Client: Which surface of the target does my binder cover? The target is a MoaF-like domain-containing protein from Bacteroidota, and the binder is a 119-residue nanobody.
Target sequence: MEAQGQPFRKIETGILTLDVPKSPYPAIGKRVEVDFGEISFVLDFKDQEQMNFKGQNGAMDSVAYTATEIAPNVYMVYWHEPHVGDSVVHIQDFTQSVVYKNITSRNGEFLHLKGTLKIVN
Starting binder, our first template: QVQLVESGGGLVQPGGSLRLSCAASGFVFRLSSMYWVRQAPGKGPEWLSHMDRGEGNTKYTDSVKGRFTISRDNAKNTLYLQMNSLKPDDTAVYYCVARAIEYFGPYYWGQGTQVTVSS

The two are predicted to dock like this:
């Protein structure tokens, strides 16, 4: 139902993974190359829940991820790396091909990177 | 591959000073967390100090705070530990330890350098 002359938008709140409906994530079944200058990664989004990633020196890991559309073609994509205890959040802007990365380590260290992204195959 | 090679250990009298170095290779040093850890005979490892990967913020355990100073030279891929006012209780093998940003696994440890503080 739409009010005359004014679009109405309900804002869902609560636990993001339970209470907020998911939008299609454009890279499912594809790889995303992210390049932060001195460091780059290939993120292989196997399906709606699992992503494998590989660093430039061949190191690999597999994680459960969540992607949430936060603006048109902009996604917050996040996961926890149980191997090292890092928590990672990406803001991926597919329109501008820009990615922001925040890493929080188990001991409280922060690292913040900005880079480029590209969907490949 | 990650390599960490410590140097600068040795025998020193109480009250003396030593400077340890750790030459690093095989990872992006500037974007990696670096640590000094020591292990005295019969004891578990003690995490003395670290330098985070961003702006170089540092932390120290209470037993060395004010006496030891961690530093890094990103141009030379080298981590340092300046140890002043050394005590017999500082006798240990000292390890350089890294968490490299491009590796998603464990802490990487050097082989260690022996520091002995004795009269």
């Amino acid at each position: 139902m739409e009010a005359q002359g004014q679009p109405f938008r309900k804002i869902e709140t609560g636990i993001l993974t339970l209470d907020v409906p998911k939008s299609p994530y454009p890279a499912i079944g594809k790889r995303v190359e992210v390049d932060f200058g001195e460091i780059s990664f290939v993120l292989d989004f196997k399906d709606q829940e699992q992503m494998n990633f590989k660093g430039q020196n061949g190191a690999m890991d597999s994680v459960a991820y969540t992607a949430t559309e936060i603006a048109p073609n902009v996604y917050m994509v996040y996961w926890h790396e149980p191997h090292v205890g890092d928590s990672v959040v990406h803001i991926q802007d597919f329109t501008q091909s820009v990615v922001y990365k925040n890493i929080t380590s188990r001991n409280g260290e922060f690292l913040h990177l900005k880079g480029t992204l590209k969907i490949v195959n | 591959q990650v390599q960490l090679v410590e140097s600068g250990g040795g025998l020193v009298q109480p009250g003396g000073s030593l400077r340890l170095s750790c030459a690093a290779s095989g990872f992006v040093f500037r974007l990696s967390s670096m640590y000094w850890v020591r292990q005295a005979p019969g004891k578990g490892p003690e995490w003395l100090s670290h330098m985070d990967r961003g702006e170089g913020n540092t932390k120290y355990t209470d037993s060395v705070k004010g006496r030891f100073t961690i530093s890094r030279d990103n141009a030379k891929n080298t981590l340092y530990l300046q140890m002043n006012s050394l005590k017999p209780d500082d006798t240990a093998v000292y390890y350089c330890v890294a968490r490299a940003i491009e590796y998603f696994g464990p802490y990487y440890w050097g082989q260690g350098t022996q520091v002995t503080v004795s009269s």

Consultant: It covers a greasy pocket with a polar, mostly acidic rim. In the target, F41, F53, A59 and M60 line the pocket, and the binder's F104 fills it. Nearby, binder I101 packs on target I39, while E102 and Y103 hydrogen-bond to N57. Along the rim, binder R30 forms a salt bridge with E38, R53 and R99 do so with D86, S33 and H50 hydrogen-bond to E109, and Y35 reaches N107. Every structure and every binding outcome we discuss is a computer prediction; none comes from an experiment.

Client: Should the R30M, D52T, E102D mutant be considered a gain-of-binding variant?

Consultant: No, it is predicted to lose binding, by a large margin, so the template stays. R30 pairs with target E38, D52 packs on E109, and E102 touches I39 and N57. M30 has no charge to offer E38, but the mutant has no reliable modelled pose, and nothing shows which mutation does the harm.

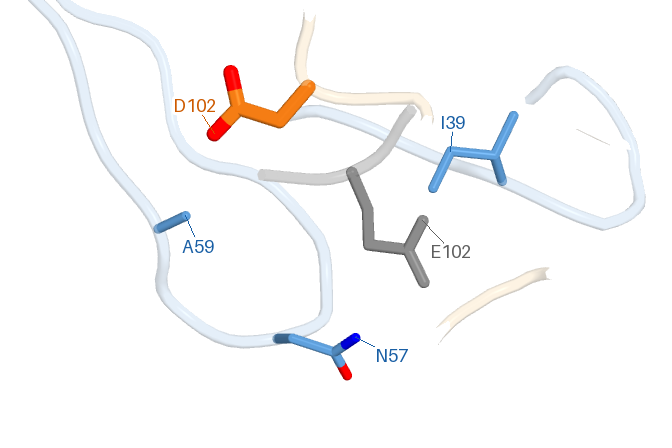
E102D laid onto the earlier design's pose, with the old side chain gray, the new one orange, and target residues I39, N57 and A59 blue. Only one of the repeated predictions is pictured each time, with dashes for its possible hydrogen bonds; some don't hold up in repeat predictions, and the text doesn't count them.

Client: Is the L31D, R99K, Y103D mutant an upgrade over the template?

Consultant: No, it's a large predicted downgrade, and the template is unchanged. L31 sits loosely near target I39 and L111, R99 bridges to D86, and Y103 packs on and hydrogen-bonds to N57. K99 keeps the positive charge. The two new acids probably suit this greasy, acidic surface poorly, though the model can't place the mutant with confidence.

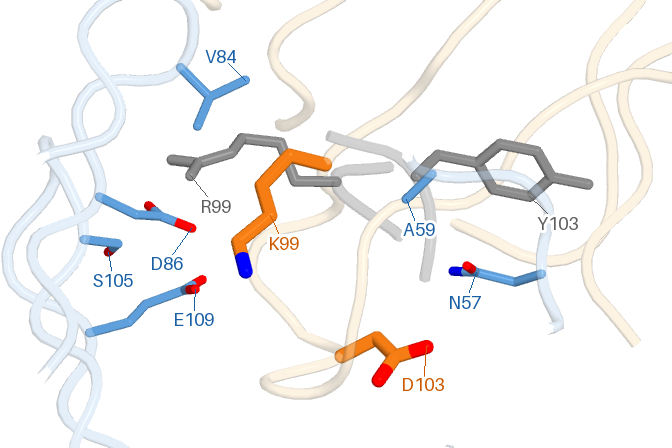
R99K and Y103D, shown with target residues N57, A59, V84, D86, S105 and E109.

Client: Is binding to the target preserved with R30Y, L31Y and S33Y?

Consultant: No, it's much reduced in the prediction, and we keep the template. The mutant gives up R30's charge pairing with target E38 and S33's hydrogen bond to E109, and puts a third ring near I39 and L111. Three bulky side chains arriving together may crowd the loop, but without a dependable pose that remains a guess.

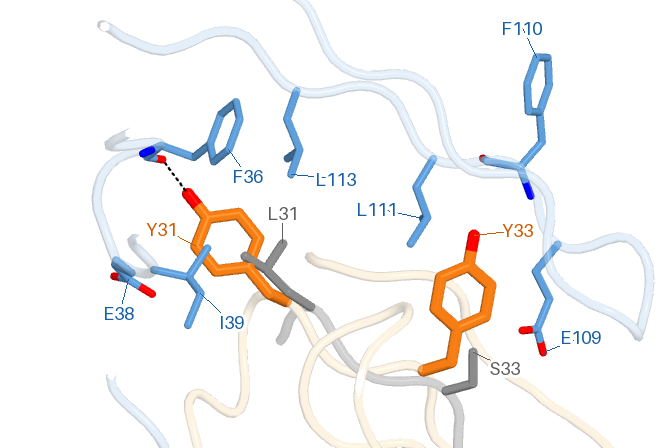
L31Y and S33Y beside target residues F36, E38, I39, E109, F110, L111 and L113.

Client: Where does the D52K, I101L, Y103W mutant land relative to the template?

Consultant: Below it, by a plain predicted margin, so nothing carries forward. D52 packs on target E109, I101 on I39, and Y103 on N57. On paper the swaps look mild: K52 brings a positive charge near E109, L101 stays greasy and W103 stays aromatic. The contacts don't explain the drop, and the new side chains have no trustworthy positions.

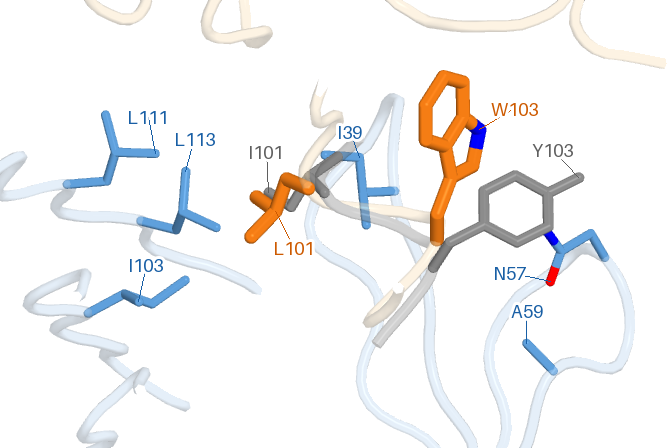
I101L and Y103W, with target residues I39, N57, A59, I103, L111 and L113.

Client: Should F29S, R53F and I101L together be considered a gain-of-binding variant?

Consultant: No, the mutant is predicted to lose binding, and the template stands. F29 makes no steady contact with the target. R53 does more: it bridges to D86, hydrogen-bonds to S105 and packs on L111. F53 has no charge for D86, but with three mutations and an uncertain pose, the cause stays open.

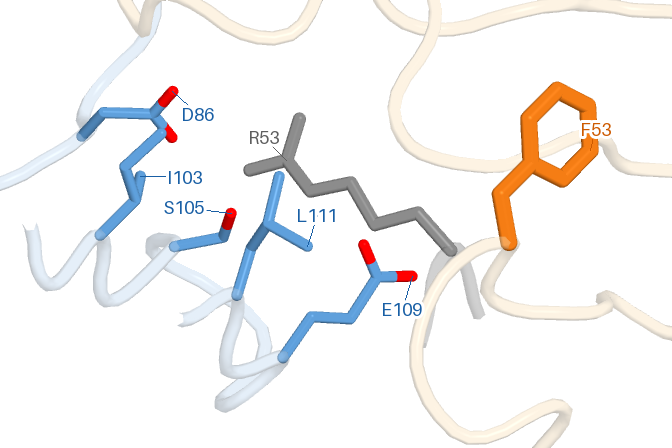
R53F laid onto the earlier design's pose, near target residues D86, I103, S105, E109 and L111.

Client: Is the L31D, R99Y, G105A mutant an upgrade?

Consultant: No, it's a predicted downgrade, and the template holds its place. R99 loses its charge, and G105, which only grazes target H83 and V84, gains a methyl group. D31 is my main suspect, since an acid is likely a poor neighbour for greasy I39 and L111. This pose is also too uncertain to settle it.

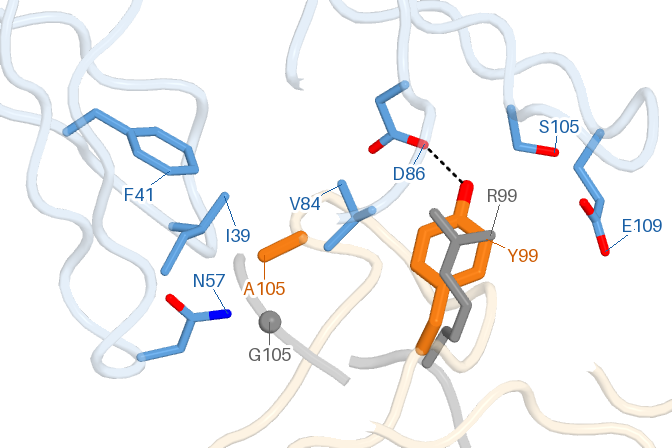
R99Y and G105A, with target residues I39, F41, N57, V84, D86, S105 and E109.

Client: Is binding preserved in the S33K, H50Y, E102I mutant?

Consultant: No, the model expects it to be far weaker, so the template remains. S33 and H50 both hydrogen-bond to target E109, and E102 to N57. K33 would bring a positive charge towards E109, which sounds helpful, so simple charge doesn't explain the loss. Nor does the model offer a pose firm enough to read.

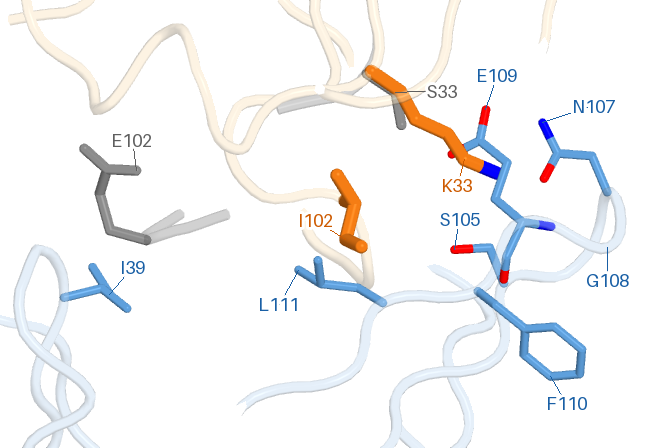
S33K and E102I laid onto the earlier design's pose, near target residues I39, S105, N107, G108, E109, F110 and L111.

Client: Where does R99Y land on its own?

Consultant: On par with the template in the prediction, so it isn't adopted. The salt bridge to target D86 goes, but Y99 hydrogen-bonds to D86 and packs on V84. Elsewhere, I101 gains packing on I103, while E102 loses its hydrogen bond to N57 and F104 its packing on D61. Tyrosine, both polar and aromatic, probably offsets the lost charge.

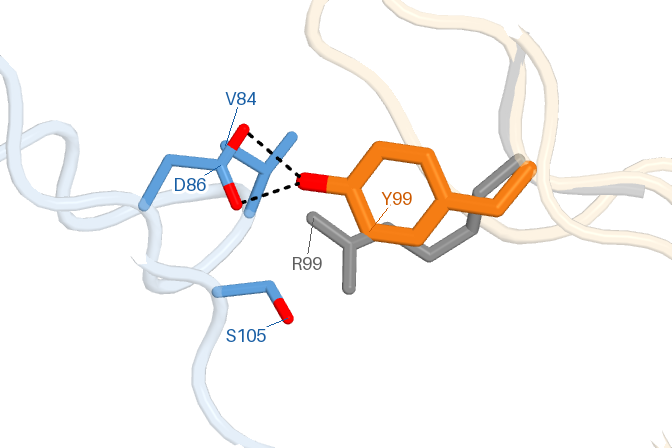
R99Y beside target residues V84, D86 and S105.

Client: Should the L31Y, D52E, Y103L mutant be considered a gain-of-binding variant?

Consultant: No, predicted binding is neutral, and the template stays. Y31 packs on target I39, L111 and L113, where L31 hardly reached. E52 keeps an acid close to E109, as D52 did. L103 still packs on N57 but loses the hydrogen bond, and E102 loses its own to N57. The extra packing may roughly pay for those losses.

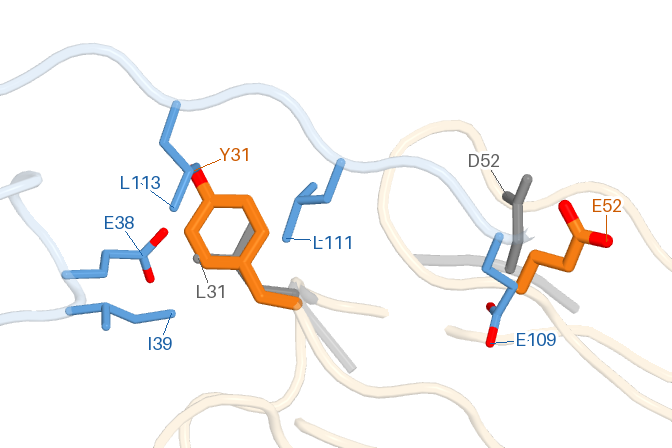
L31Y and D52E, with target residues E38, I39, E109, L111 and L113.

Client: Is the R53M, E102D, P106S mutant an upgrade?

Consultant: No, it's a sideways move by prediction, and the template is kept. M53 gives up the salt bridge to target D86 and the hydrogen bond to S105, but still packs on L111. D102 keeps its packing on I39 and its hydrogen bond to N57. S106 only skims V84, and Y107 gains a hydrogen bond to N107. Retained greasy contact probably cushions the lost charge.

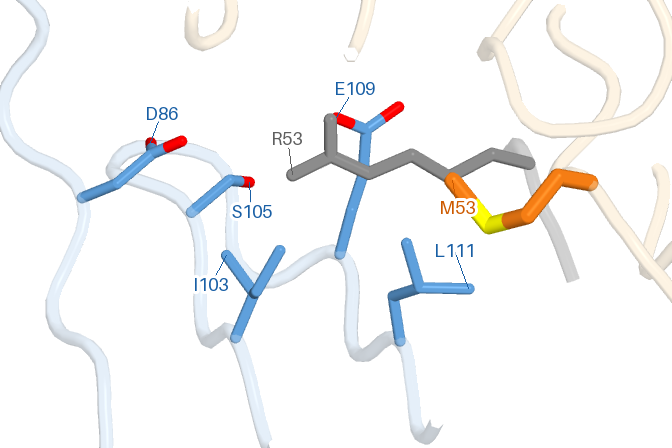
R53M near target residues D86, I103, S105, E109 and L111.

Client: Is binding preserved with F104Y alone?

Consultant: No, it's predicted to be reduced, and the template stays. F104 fills the pocket formed by target F41, F53, K54, G55, A59, M60 and D61. Tyrosine differs only by a hydroxyl group, and that added polarity is probably unwelcome in so greasy a place. The mutant's own pose is unclear, but here the loss belongs to a single mutation.

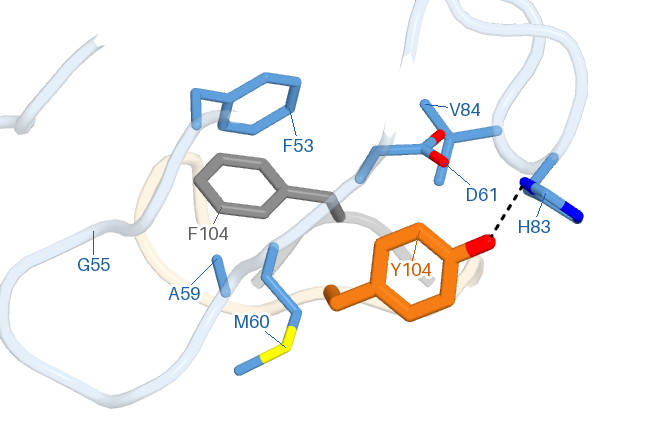
F104Y, with target residues F53, G55, A59, M60, D61, H83 and V84.

Client: Where does the L31A, D52F, R99Y mutant land?

Consultant: Far below the template in the prediction, so it's dropped. L31 sits near target I39 and L111, D52 packs on E109, and R99 bridges to D86. R99Y alone came out neutral, so the harm more likely lies in L31A, D52F or the combination. The model gives no solid pose to decide between them.

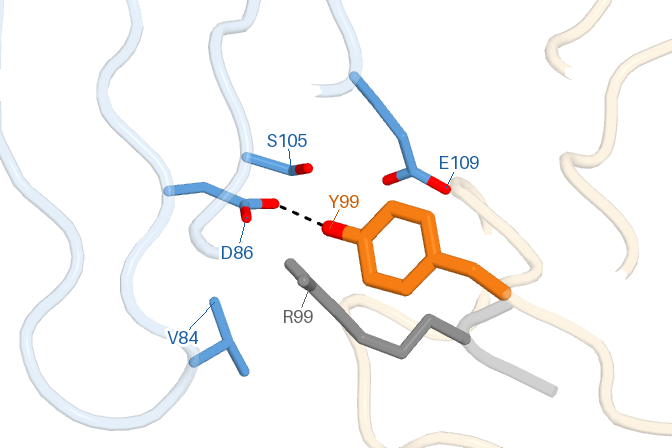
R99Y, with target residues V84, D86, S105 and E109.

Client: Should the R30S, F104P, P106S mutant be considered a gain-of-binding variant?

Consultant: Yes, it's predicted to gain binding by a large margin, and it becomes the new template. S30 abandons target E38, yet P104 still packs on F41, F53, G55, A59 and M60. S106 just brushes V84. R99 adds a salt bridge with E81, while R53 loses its links to D86 and S105. H50 swaps its hydrogen bond to E109 for packing on N107. A small, nonpolar proline plausibly suits the pocket, but the three mutations aren't separated.

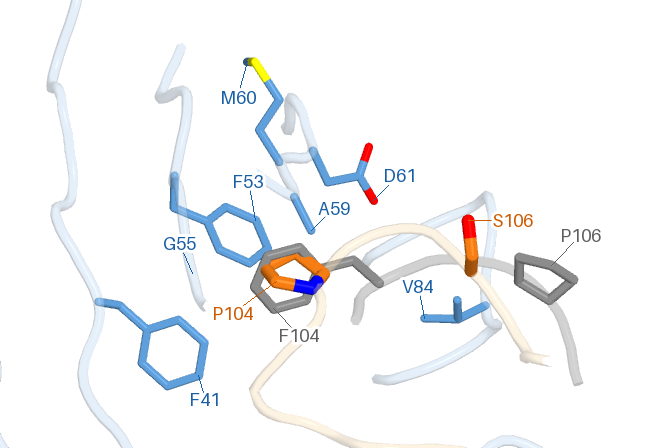
F104P and P106S, with target residues F41, F53, G55, A59, M60, D61 and V84.

Client: Is S33W an upgrade over this new template?

Consultant: Yes, it's a plain predicted upgrade, and W33 is carried forward. S33 offered target E109 a hydrogen bond; W33 instead packs on I103, S105, E109, F110 and L111. Y35 loses its hydrogen bond to N107, and the R53 backbone its bond to E109. The broad aromatic surface likely more than repays them, and this mutation stands alone.

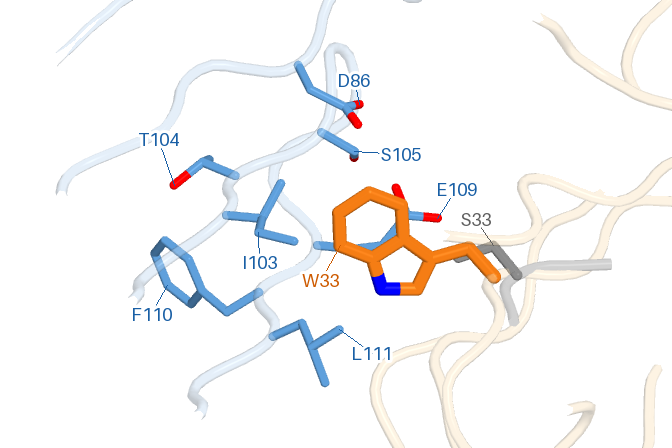
S33W near target residues D86, I103, T104, S105, E109, F110 and L111.

Client: Is binding preserved in the R53M, E102D, Y107F mutant?

Consultant: Preserved and improved, according to the prediction, so all three join the template. R53 was only packing on target L111, and M53 does the same without an idle charge, which may help. D102 keeps I39 but loses contact with Q56. F107 gives up a hydrogen bond to the V84 backbone, yet packs on V84 and R106. Y35 regains its hydrogen bond to N107. The credit can't be divided.

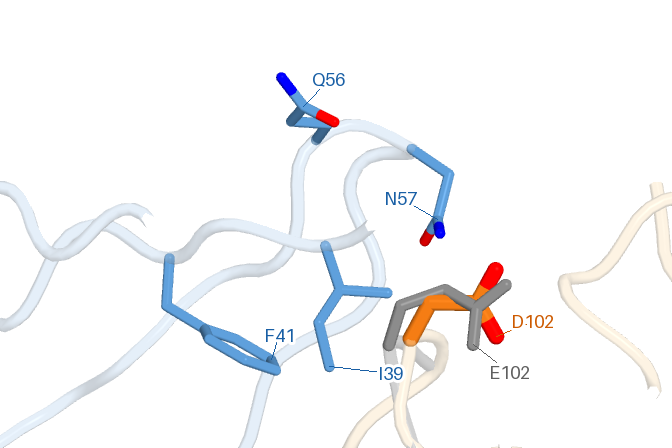
E102D, with target residues I39, F41, Q56 and N57.

Client: Where does the P104A, G105Y, F107V mutant land?

Consultant: Far below the template, the model predicts, so the template stands. P104 fills the pocket around target F41, F53 and M60, G105 lies near H83 and V84, and F107 packs on V84 and R106. A104 and V107 are smaller and probably fill less space, while Y105 adds bulk. Without a credible pose, their shares can't be told apart.

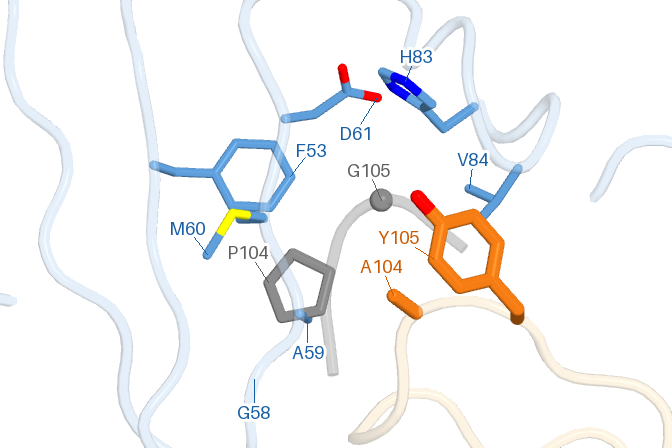
P104A and G105Y, with target residues F53, G58, A59, M60, D61, H83 and V84.

Client: Which design is best overall, then?

Consultant: The template holding R30S, S33W, R53M, E102D, F104P, P106S and Y107F. It's predicted to bind far better than the start.
Final binder: QVQLVESGGGLVQPGGSLRLSCAASGFVFSLSWMYWVRQAPGKGPEWLSHMDMGEGNTKYTDSVKGRFTISRDNAKNTLYLQMNSLKPDDTAVYYCVARAIDYPGSFYWGQGTQVTVSS

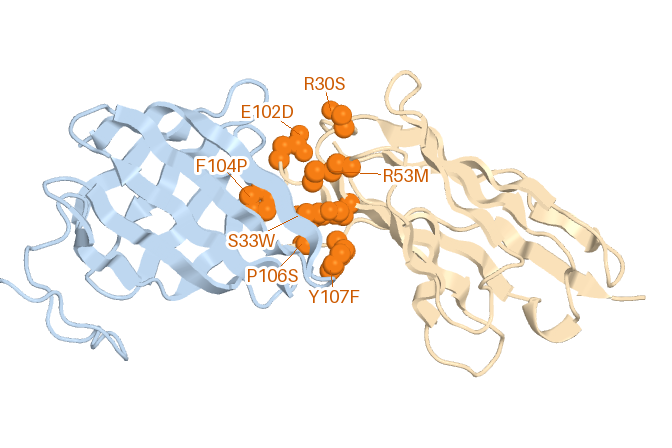
The whole final complex, with the target pale blue, the binder pale orange, and the side chains that differ from the start as orange spheres.

Client: So what does this target want from a binder?

Consultant: The predictions favor a compact, nonpolar side chain at 104 for the F41, F53 and M60 pocket. Proline arrived with other mutations, but tyrosine lost ground alone. At 33, tryptophan has the clearest support, covering I103 and L111; tyrosine and lysine there appeared only in losing groups, on an earlier template.

At 99, arginine answers the acids E81 and D86, though tyrosine was an even trade in the starting design. Position 53 can be greasy against L111: methionine was neutral in one group and part of a gain in another. Isoleucine at 101 packs on I39, I103 and L111, and phenylalanine at 107 on V84 and R106. Y35 and H50 supply hydrogen bonds to N107 and E109.

As for what to avoid, be wary of an acid at 31, beside I39 and L111, and of swapping G105; both appeared only in losing groups, so the blame is shared. Nor is a charge at 30 essential, since the best design pairs nothing with E38 there.